# Nanobody binding to a VRR-NUC domain-containing protein

This site on a VRR-NUC domain-containing protein mixes aromatic and aliphatic side chains with lysines and acidic residues. A nanobody has to cover the nonpolar surface while leaving each charged group with a partner or with access to water. All structures and binding outcomes here come from a computer model's assessment of the interface, not from measurement.

Target sequence: MRTEKDIENYLKKKTKGLCLKFTSPGTIGVPDRIVVMNTGTFFVEVKAPGKKPRPSQVAMHKKIKEAGQHVWVVDSYESVDMALKEMENWV

Starting nanobody: QVQLQESGGGLVQAGGSLRLSCTTSGFTISNAVISWFRQAPGEEREFVGAIDDGLDDIDYADSVKGRFTISRDNAKNTFYLQMNSLKTEDTAVYYCAKVFGLGDPRPPGYVSYWGQGTQVTVSS

Computed backbone of the complex, before any changes:
Amino acid sequence: MRTEKDIENYLKKKTKGLCLKFTSPGTIGVPDRIVVMNTGTFFVEVKAPGKKPRPSQVAMHKKIKEAGQHVWVVDSYESVDMALKEMENWV
Amino acid sequence: QVQLQESGGGLVQAGGSLRLSCTTSGFTISNAVISWFRQAPGEEREFVGAIDDGLDDIDYADSVKGRFTISRDNAKNTFYLQMNSLKTEDTAVYYCAKVFGLGDPRPPGYVSYWGQGTQVTVSS
Repeated sequence: MRTEKDIENYLKKKTKGLCLKFTSPGTIGVPDRIVVMNTGTFFVEVKAPGKKPRPSQVAMHKKIKEAGQHVWVVDSYESVDMALKEMENWV
Repeated sequence: QVQLQESGGGLVQAGGSLRLSCTTSGFTISNAVISWFRQAPGEEREFVGAIDDGLDDIDYADSVKGRFTISRDNAKNTFYLQMNSLKTEDTAVYYCAKVFGLGDPRPPGYVSYWGQGTQVTVSS
């Protein structure tokens, strides 16, 4: 059975660039990872299979979207592959 | 391979109703943003509405608000656009689309994958 850690490790392995831990002391709900690649910089929230972001995370995702930036939520190897493919093709 | 396939288009009289379907494959619809766009002859693609599974949010263009309803059936990997009180100006090719990440669904430039489109014709 895959865990959140398994999915996070898969994201790190498959990223063609940097997959950095993101923290913001004093701010709740920030995404787990910043992915930095030649197409841009993107935020990723990692969840265990079938789990959804917590309300504080949803609120932060909305603020990031309103600021014109992009977040992915990934909870499976397939969703990681899809997210990275979208990021790699960003123009 | 990501695919979106629209169906349910056709000819309908003004004031009538039509339901479009968008069947998806090759991606996980949970925590995705799916939009509907339309394109009338000689015009650019226009945002119609979107469902954001990640934010549990649904948004509509002002021109269709109150007449169109977006819904989903996750078991069938299908999204629906229920169109009521149709007007001749609703005549267009309708597209479903996968939006880049959990991004803003309104700009067509934020679309990662487009469906092939289905024609809706509203006669007077």

Numbering is sequential along each chain and follows no antibody scheme. Each step is made on the template, the best design so far, and compared with it.

## CDR3 around target Glu86 and Trp90

The first step is Ser112Asp in CDR3, where the serine lies against target Glu86 and hydrogen-bonds to it. The variant is predicted to bind far worse. The model cannot place it reliably, but repulsion between neighboring carboxylates is a likely cause.

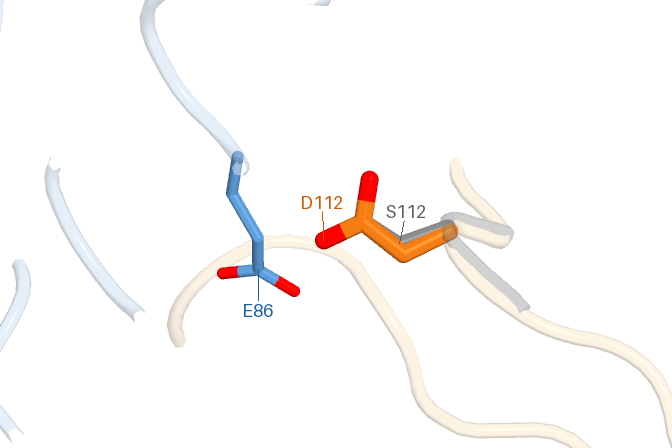
Ser112Asp beside target Glu86, with the old side chain in gray, the new one in orange and the target in blue. Dashes in these pictures mark polar contacts in a single prediction; only those that persist from model to model count as bonds in the text.

Gly101Ser adds a side chain to a CDR3 residue whose backbone hydrogen-bonds to target Glu86. Predicted affinity is far lower, and no dependable pose emerges. The loop may lack room for a side chain here, or need backbone angles that favor glycine.

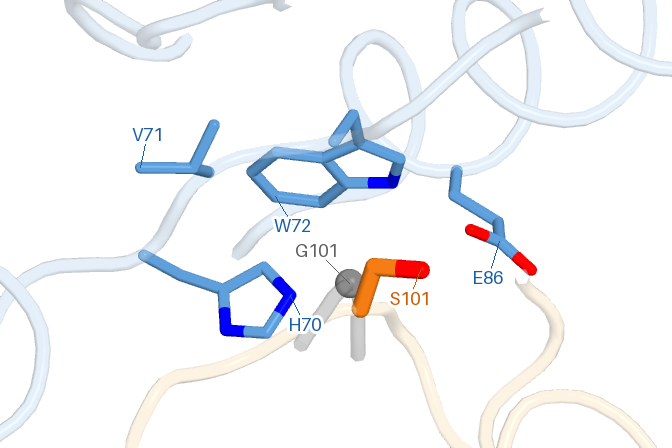
Gly101Ser with target His70, Val71, Trp72 and Glu86.

Tyr110Leu and Ser112Tyr come together in CDR3. Tyr110 has no consistent target contact, while Ser112 bonds to target Glu86. The pair ranks far worse, with its placement uncertain. A bulky ring at 112 could crowd the glutamate, though this step alone cannot separate the substitutions.

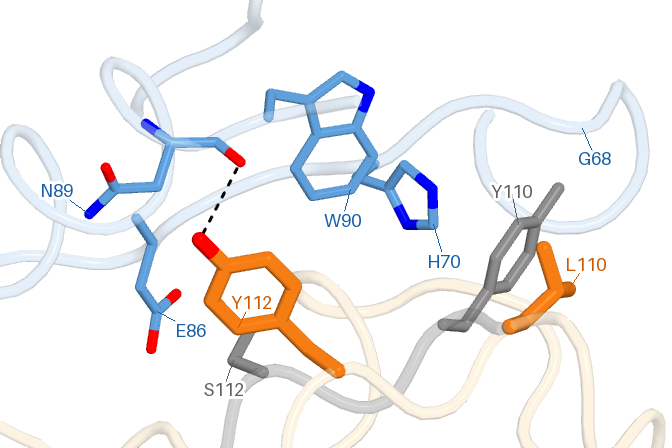
Tyr110Leu and Ser112Tyr with target Gly68, His70, Glu86, Asn89 and Trp90.

Next, Tyr110Leu alone replaces the same unengaged tyrosine. This variant is predicted to bind better and becomes the template. Leu110 rests against target Trp90, so the gain may come from that nonpolar contact or from removing an awkward ring. The result also points to Ser112Tyr as the liability in the previous pair.

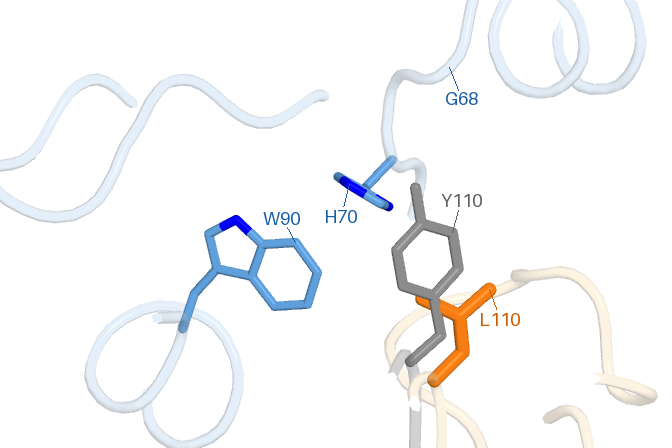
Tyr110Leu with target Gly68, His70 and Trp90.

## CDR1 along the target helix

Phe27Tyr adds a hydroxyl to a CDR1 residue that touches target Met82 and makes a backbone hydrogen bond to target Glu78. Predicted binding is stronger, and Tyr27 is carried forward. It now leans on Glu78, while binder Tyr113 shifts from target Met82 to Glu86. The nanobody may sit a little differently on the helix, but these exchanges do not clearly explain the gain.

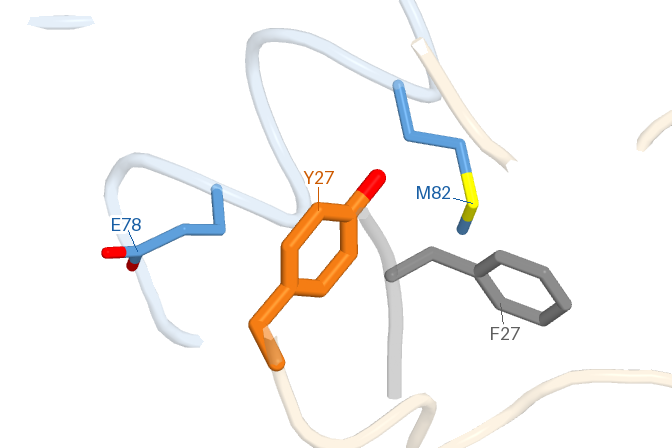
Phe27Tyr with target Glu78 and Met82.

## CDR3 between the helix and the strands

Phe100His changes the CDR3 ring that nestles among target Phe42, His70, Trp72, Glu86 and Trp90. By the model, the variant is far less likely to bind. Histidine loses Phe42 while keeping the other partners, which suggests that a smaller, more polar ring fills this largely aromatic pocket poorly.

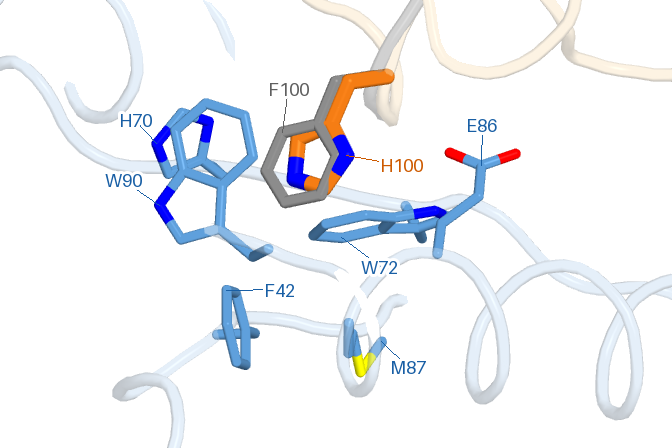
Phe100His among target Phe42, His70, Trp72, Glu86 and Trp90.

Tyr113Asp replaces a CDR3 ring that lies against target Glu86 in this template. It ranks far worse, and the model settles on no clear binding mode. The substitution probably both removes packing surface and brings a negative charge close to the glutamate.

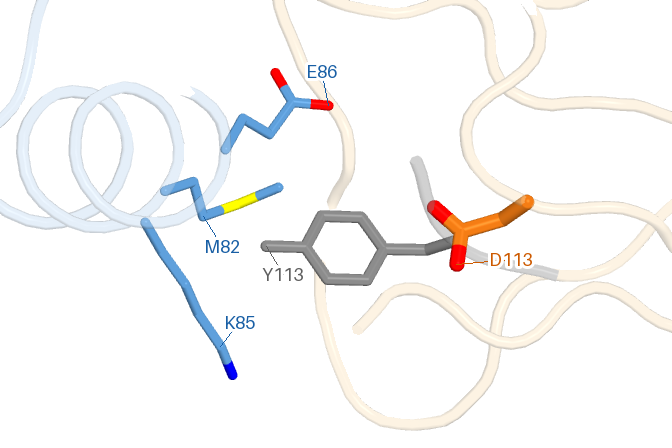
Tyr113Asp with target Met82, Lys85 and Glu86.

Gly101Thr alters the glycine, which at this point only grazes target Val71, Trp72 and Glu86. Predicted binding is far weaker, without a trustworthy pose. As with serine, crowding or backbone strain is plausible: sparse contacts need not mean that a position has space to fill.

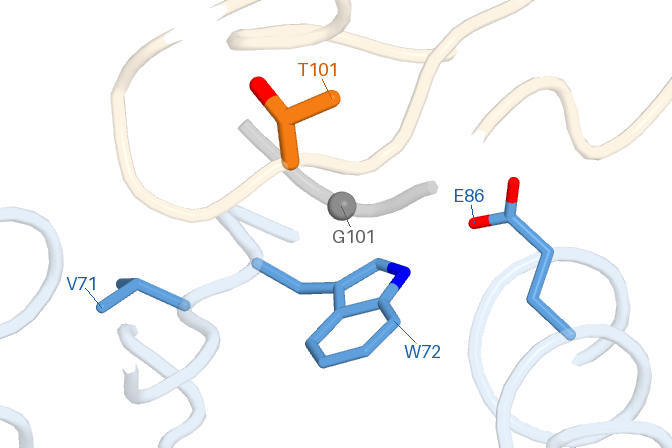
Gly101Thr with target Val71, Trp72 and Glu86.

## CDR2 and the aromatic pocket

The next step combines Gly54Val in CDR2 with Leu110Ser in CDR3. Gly54 has no stable target partner, and Leu110 touches target Trp90. Predicted affinity is higher, so both substitutions enter the template.

Val54 covers target Pro53 and Val73, and binder Leu55 reaches target Lys62. Ser110 makes no lasting contact. Binder Ser30 also loses a hydrogen bond to target Asp75, and binder Lys98 its packing against target Met82. The new nonpolar contacts in CDR2 plausibly outweigh these losses, although neither substitution is tested alone.

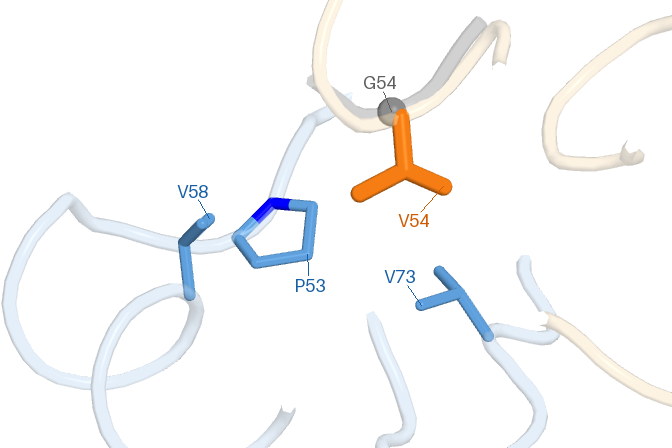
Gly54Val with target Pro53, Val58 and Val73.

Phe100Tyr puts a hydroxyl on the ring in the target's aromatic pocket, where its contacts now include Met87. The variant ranks worse. Tyr100 keeps target Trp72, Glu86 and Trp90 and hydrogen-bonds to the backbone of Asn89, but gives up Phe42, His70 and Met87. Elsewhere, binder Asn31 gains a bond to the backbone of target Lys51, while binder Leu55 and Leu102 lose target Val58 and Trp72, respectively. Accommodating the hydroxyl seems to displace the ring, at a cost the new hydrogen bonds do not repay.

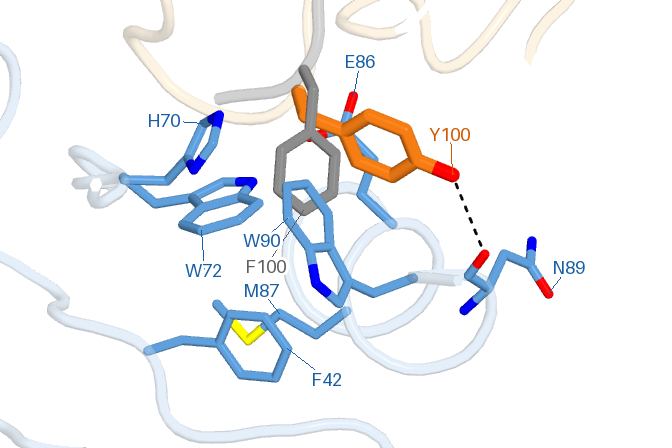
Phe100Tyr among target Phe42, His70, Trp72, Asn89 and Trp90.

## CDR1 and the center of CDR3

Tyr27Phe and Ala32Ser both fall in CDR1. Tyr27 by now touches target Met82 and hydrogen-bonds to Glu86, whereas Ala32 has no regular target contact. The pair is predicted to bind better and forms the new template.

Phe27 keeps only Met82, and Ser32 finds no steady partner. Binder Val2, Asn31 and Lys98 gain contacts with target Lys85, Asp75 and Met82, respectively, while binder Leu55 leaves target Lys62 and binder Tyr113 leaves Glu86. Ser32 might reshape the loop indirectly, but the cause is unresolved. Since tyrosine ranks better in an earlier background, neither ring is established as generally preferable at 27.

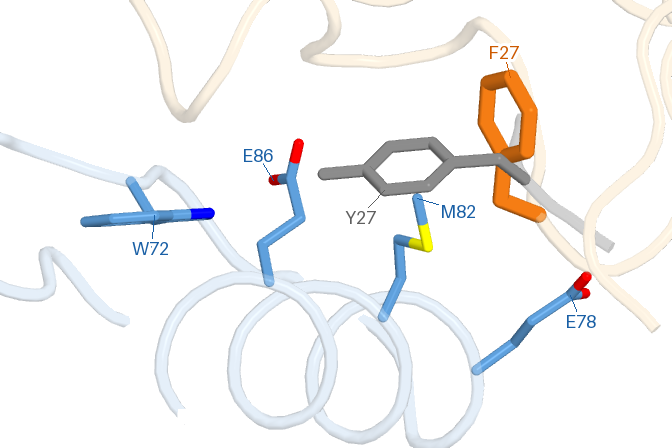
Tyr27Phe with target Trp72, Glu78, Met82 and Glu86.

Thr28Arg in CDR1 is paired with Gly101Leu. The threonine just brushes target Glu78, and the glycine backbone bonds to target Glu86. This variant is far less likely to bind, by the model, and its position on the target is unclear. The serine and threonine results at 101 make leucine the likelier cause, though Arg28 may contribute.

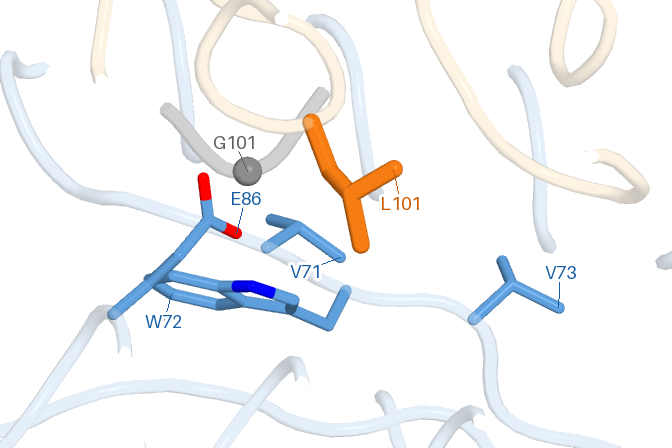
Gly101Leu with target Val71, Trp72, Val73 and Glu86.

Asn31Met in CDR1 accompanies Phe100Arg. Asn31 hydrogen-bonds to target Lys52 and Asp75, and Phe100 occupies the aromatic pocket. Predicted affinity is lower. Met31 lies against target Lys52, Val73 and Asp75, while Arg100 retains only Glu86 and Trp90. Target Lys52 gains a salt bridge with binder Asp56 but also has the like charge of binder Arg72 nearby, and binder Tyr113 loses its hydrogen bond to target Asn89. Reduced aromatic packing is a reasonable explanation, but the effects of the substitutions cannot be separated.

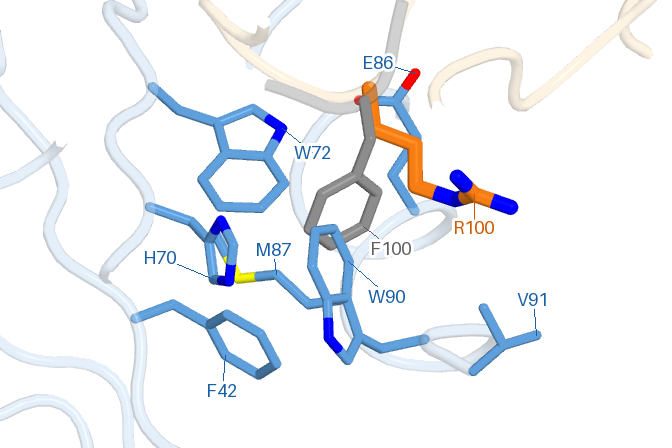
Phe100Arg among target Phe42, His70, Trp72, Glu86 and Trp90.

## CDR3 from target Phe42 to Glu86

Phe100Leu exchanges the same pocket ring for an aliphatic side chain. The variant is predicted to bind far worse. Leucine touches target Trp72, Glu86 and Trp90 but misses Phe42 and His70. Binder Val2 and Leu55 lose target Lys85 and Val58, and binder Asn31 trades target Asp75 for the backbone of Lys51. Hydrophobicity alone appears insufficient. Every replacement at 100 loses Phe42, although that does not explain why their penalties differ in size.

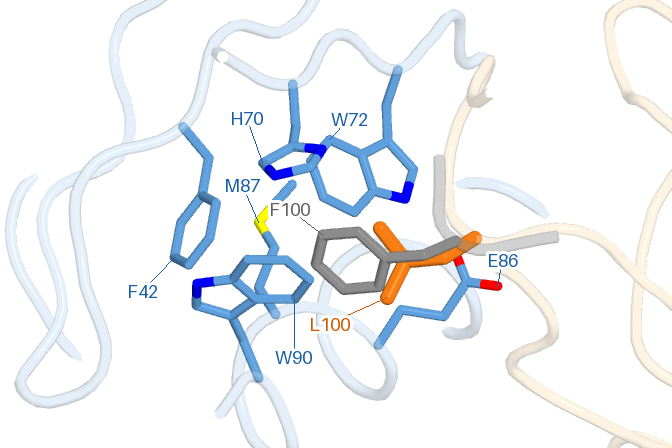
Phe100Leu among target Phe42, His70, Trp72, Glu86 and Trp90.

Leu102Ile moves the branch point of a CDR3 side chain that spans target Val71, Trp72 and Val73. The leucine's backbone hydrogen-bonds to target Lys65 and to the backbone of Val71. Predicted binding is weaker. Isoleucine preserves those bonds but loses Val73, and binder Val2 parts from target Lys85. Branching closer to the backbone probably fits this strand less well.

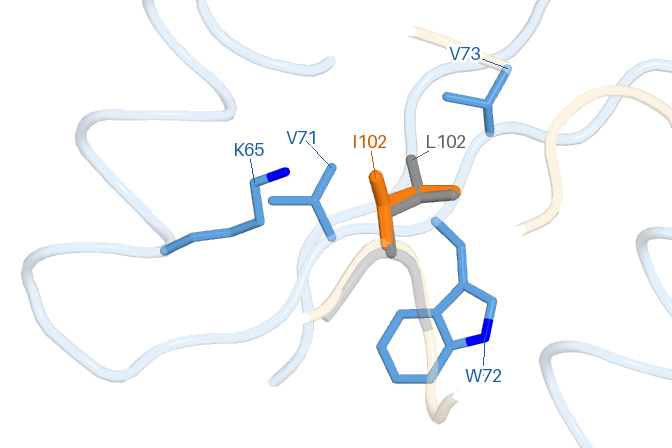
Leu102Ile with target Lys65, Val71, Trp72 and Val73.

Lys98Leu replaces the CDR3 lysine that lies along target Met82 and forms a salt bridge with Glu86. It ranks far worse, leaving no reliable complex to inspect. Leucine could in principle pack against methionine, but it cannot balance the glutamate's charge, so the missing salt bridge is the likely reason.

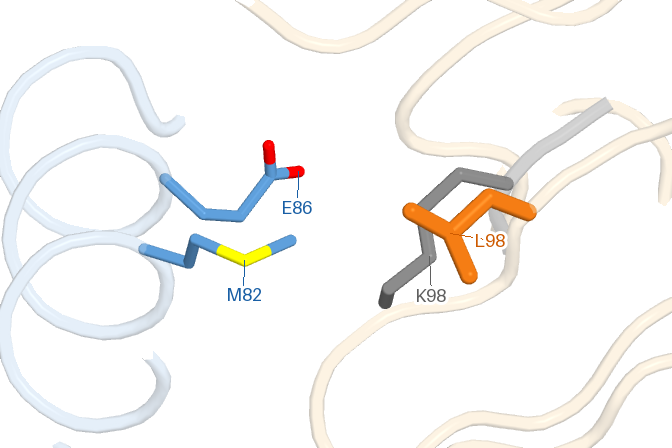
Lys98Leu with target Met82 and Glu86.

## The whole interface

The best design in the series is the template formed by Tyr27Phe and Ala32Ser. It differs from the start by Ala32Ser, Gly54Val and Tyr110Ser, is predicted to bind far better, and has a confidently modelled interface.

Final nanobody: QVQLQESGGGLVQAGGSLRLSCTTSGFTISNSVISWFRQAPGEEREFVGAIDDVLDDIDYADSVKGRFTISRDNAKNTFYLQMNSLKTEDTAVYYCAKVFGLGDPRPPGSVSYWGQGTQVTVSS

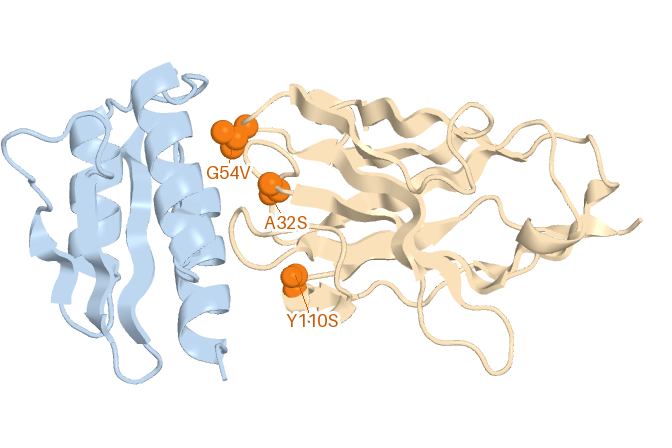
The final complex, with the target in pale blue, the binder in pale orange and side chains that differ from the start as orange spheres.

The predictions favor an interface carried by CDR3. They prefer phenylalanine at 100 for the aromatic pocket, glycine at 101, and leucine at 102 along the target strand. Around target Glu86 and Met82, they favor a positive lysine at binder position 98, a small hydrogen-bonding serine at 112 and a tyrosine at 113.

Other preferences are less certain because they rest partly on paired substitutions. The better-ranked designs have an aromatic ring at 27, leucine or serine in place of tyrosine at 110, and later a valine at 54 over target Pro53 and Val73 and a serine at 32. The predictions argue against acidic residues near target Glu86, bulk at 112, a side chain at 101, loss of the charge at 98, and even conservative substitutions at 100 and 102.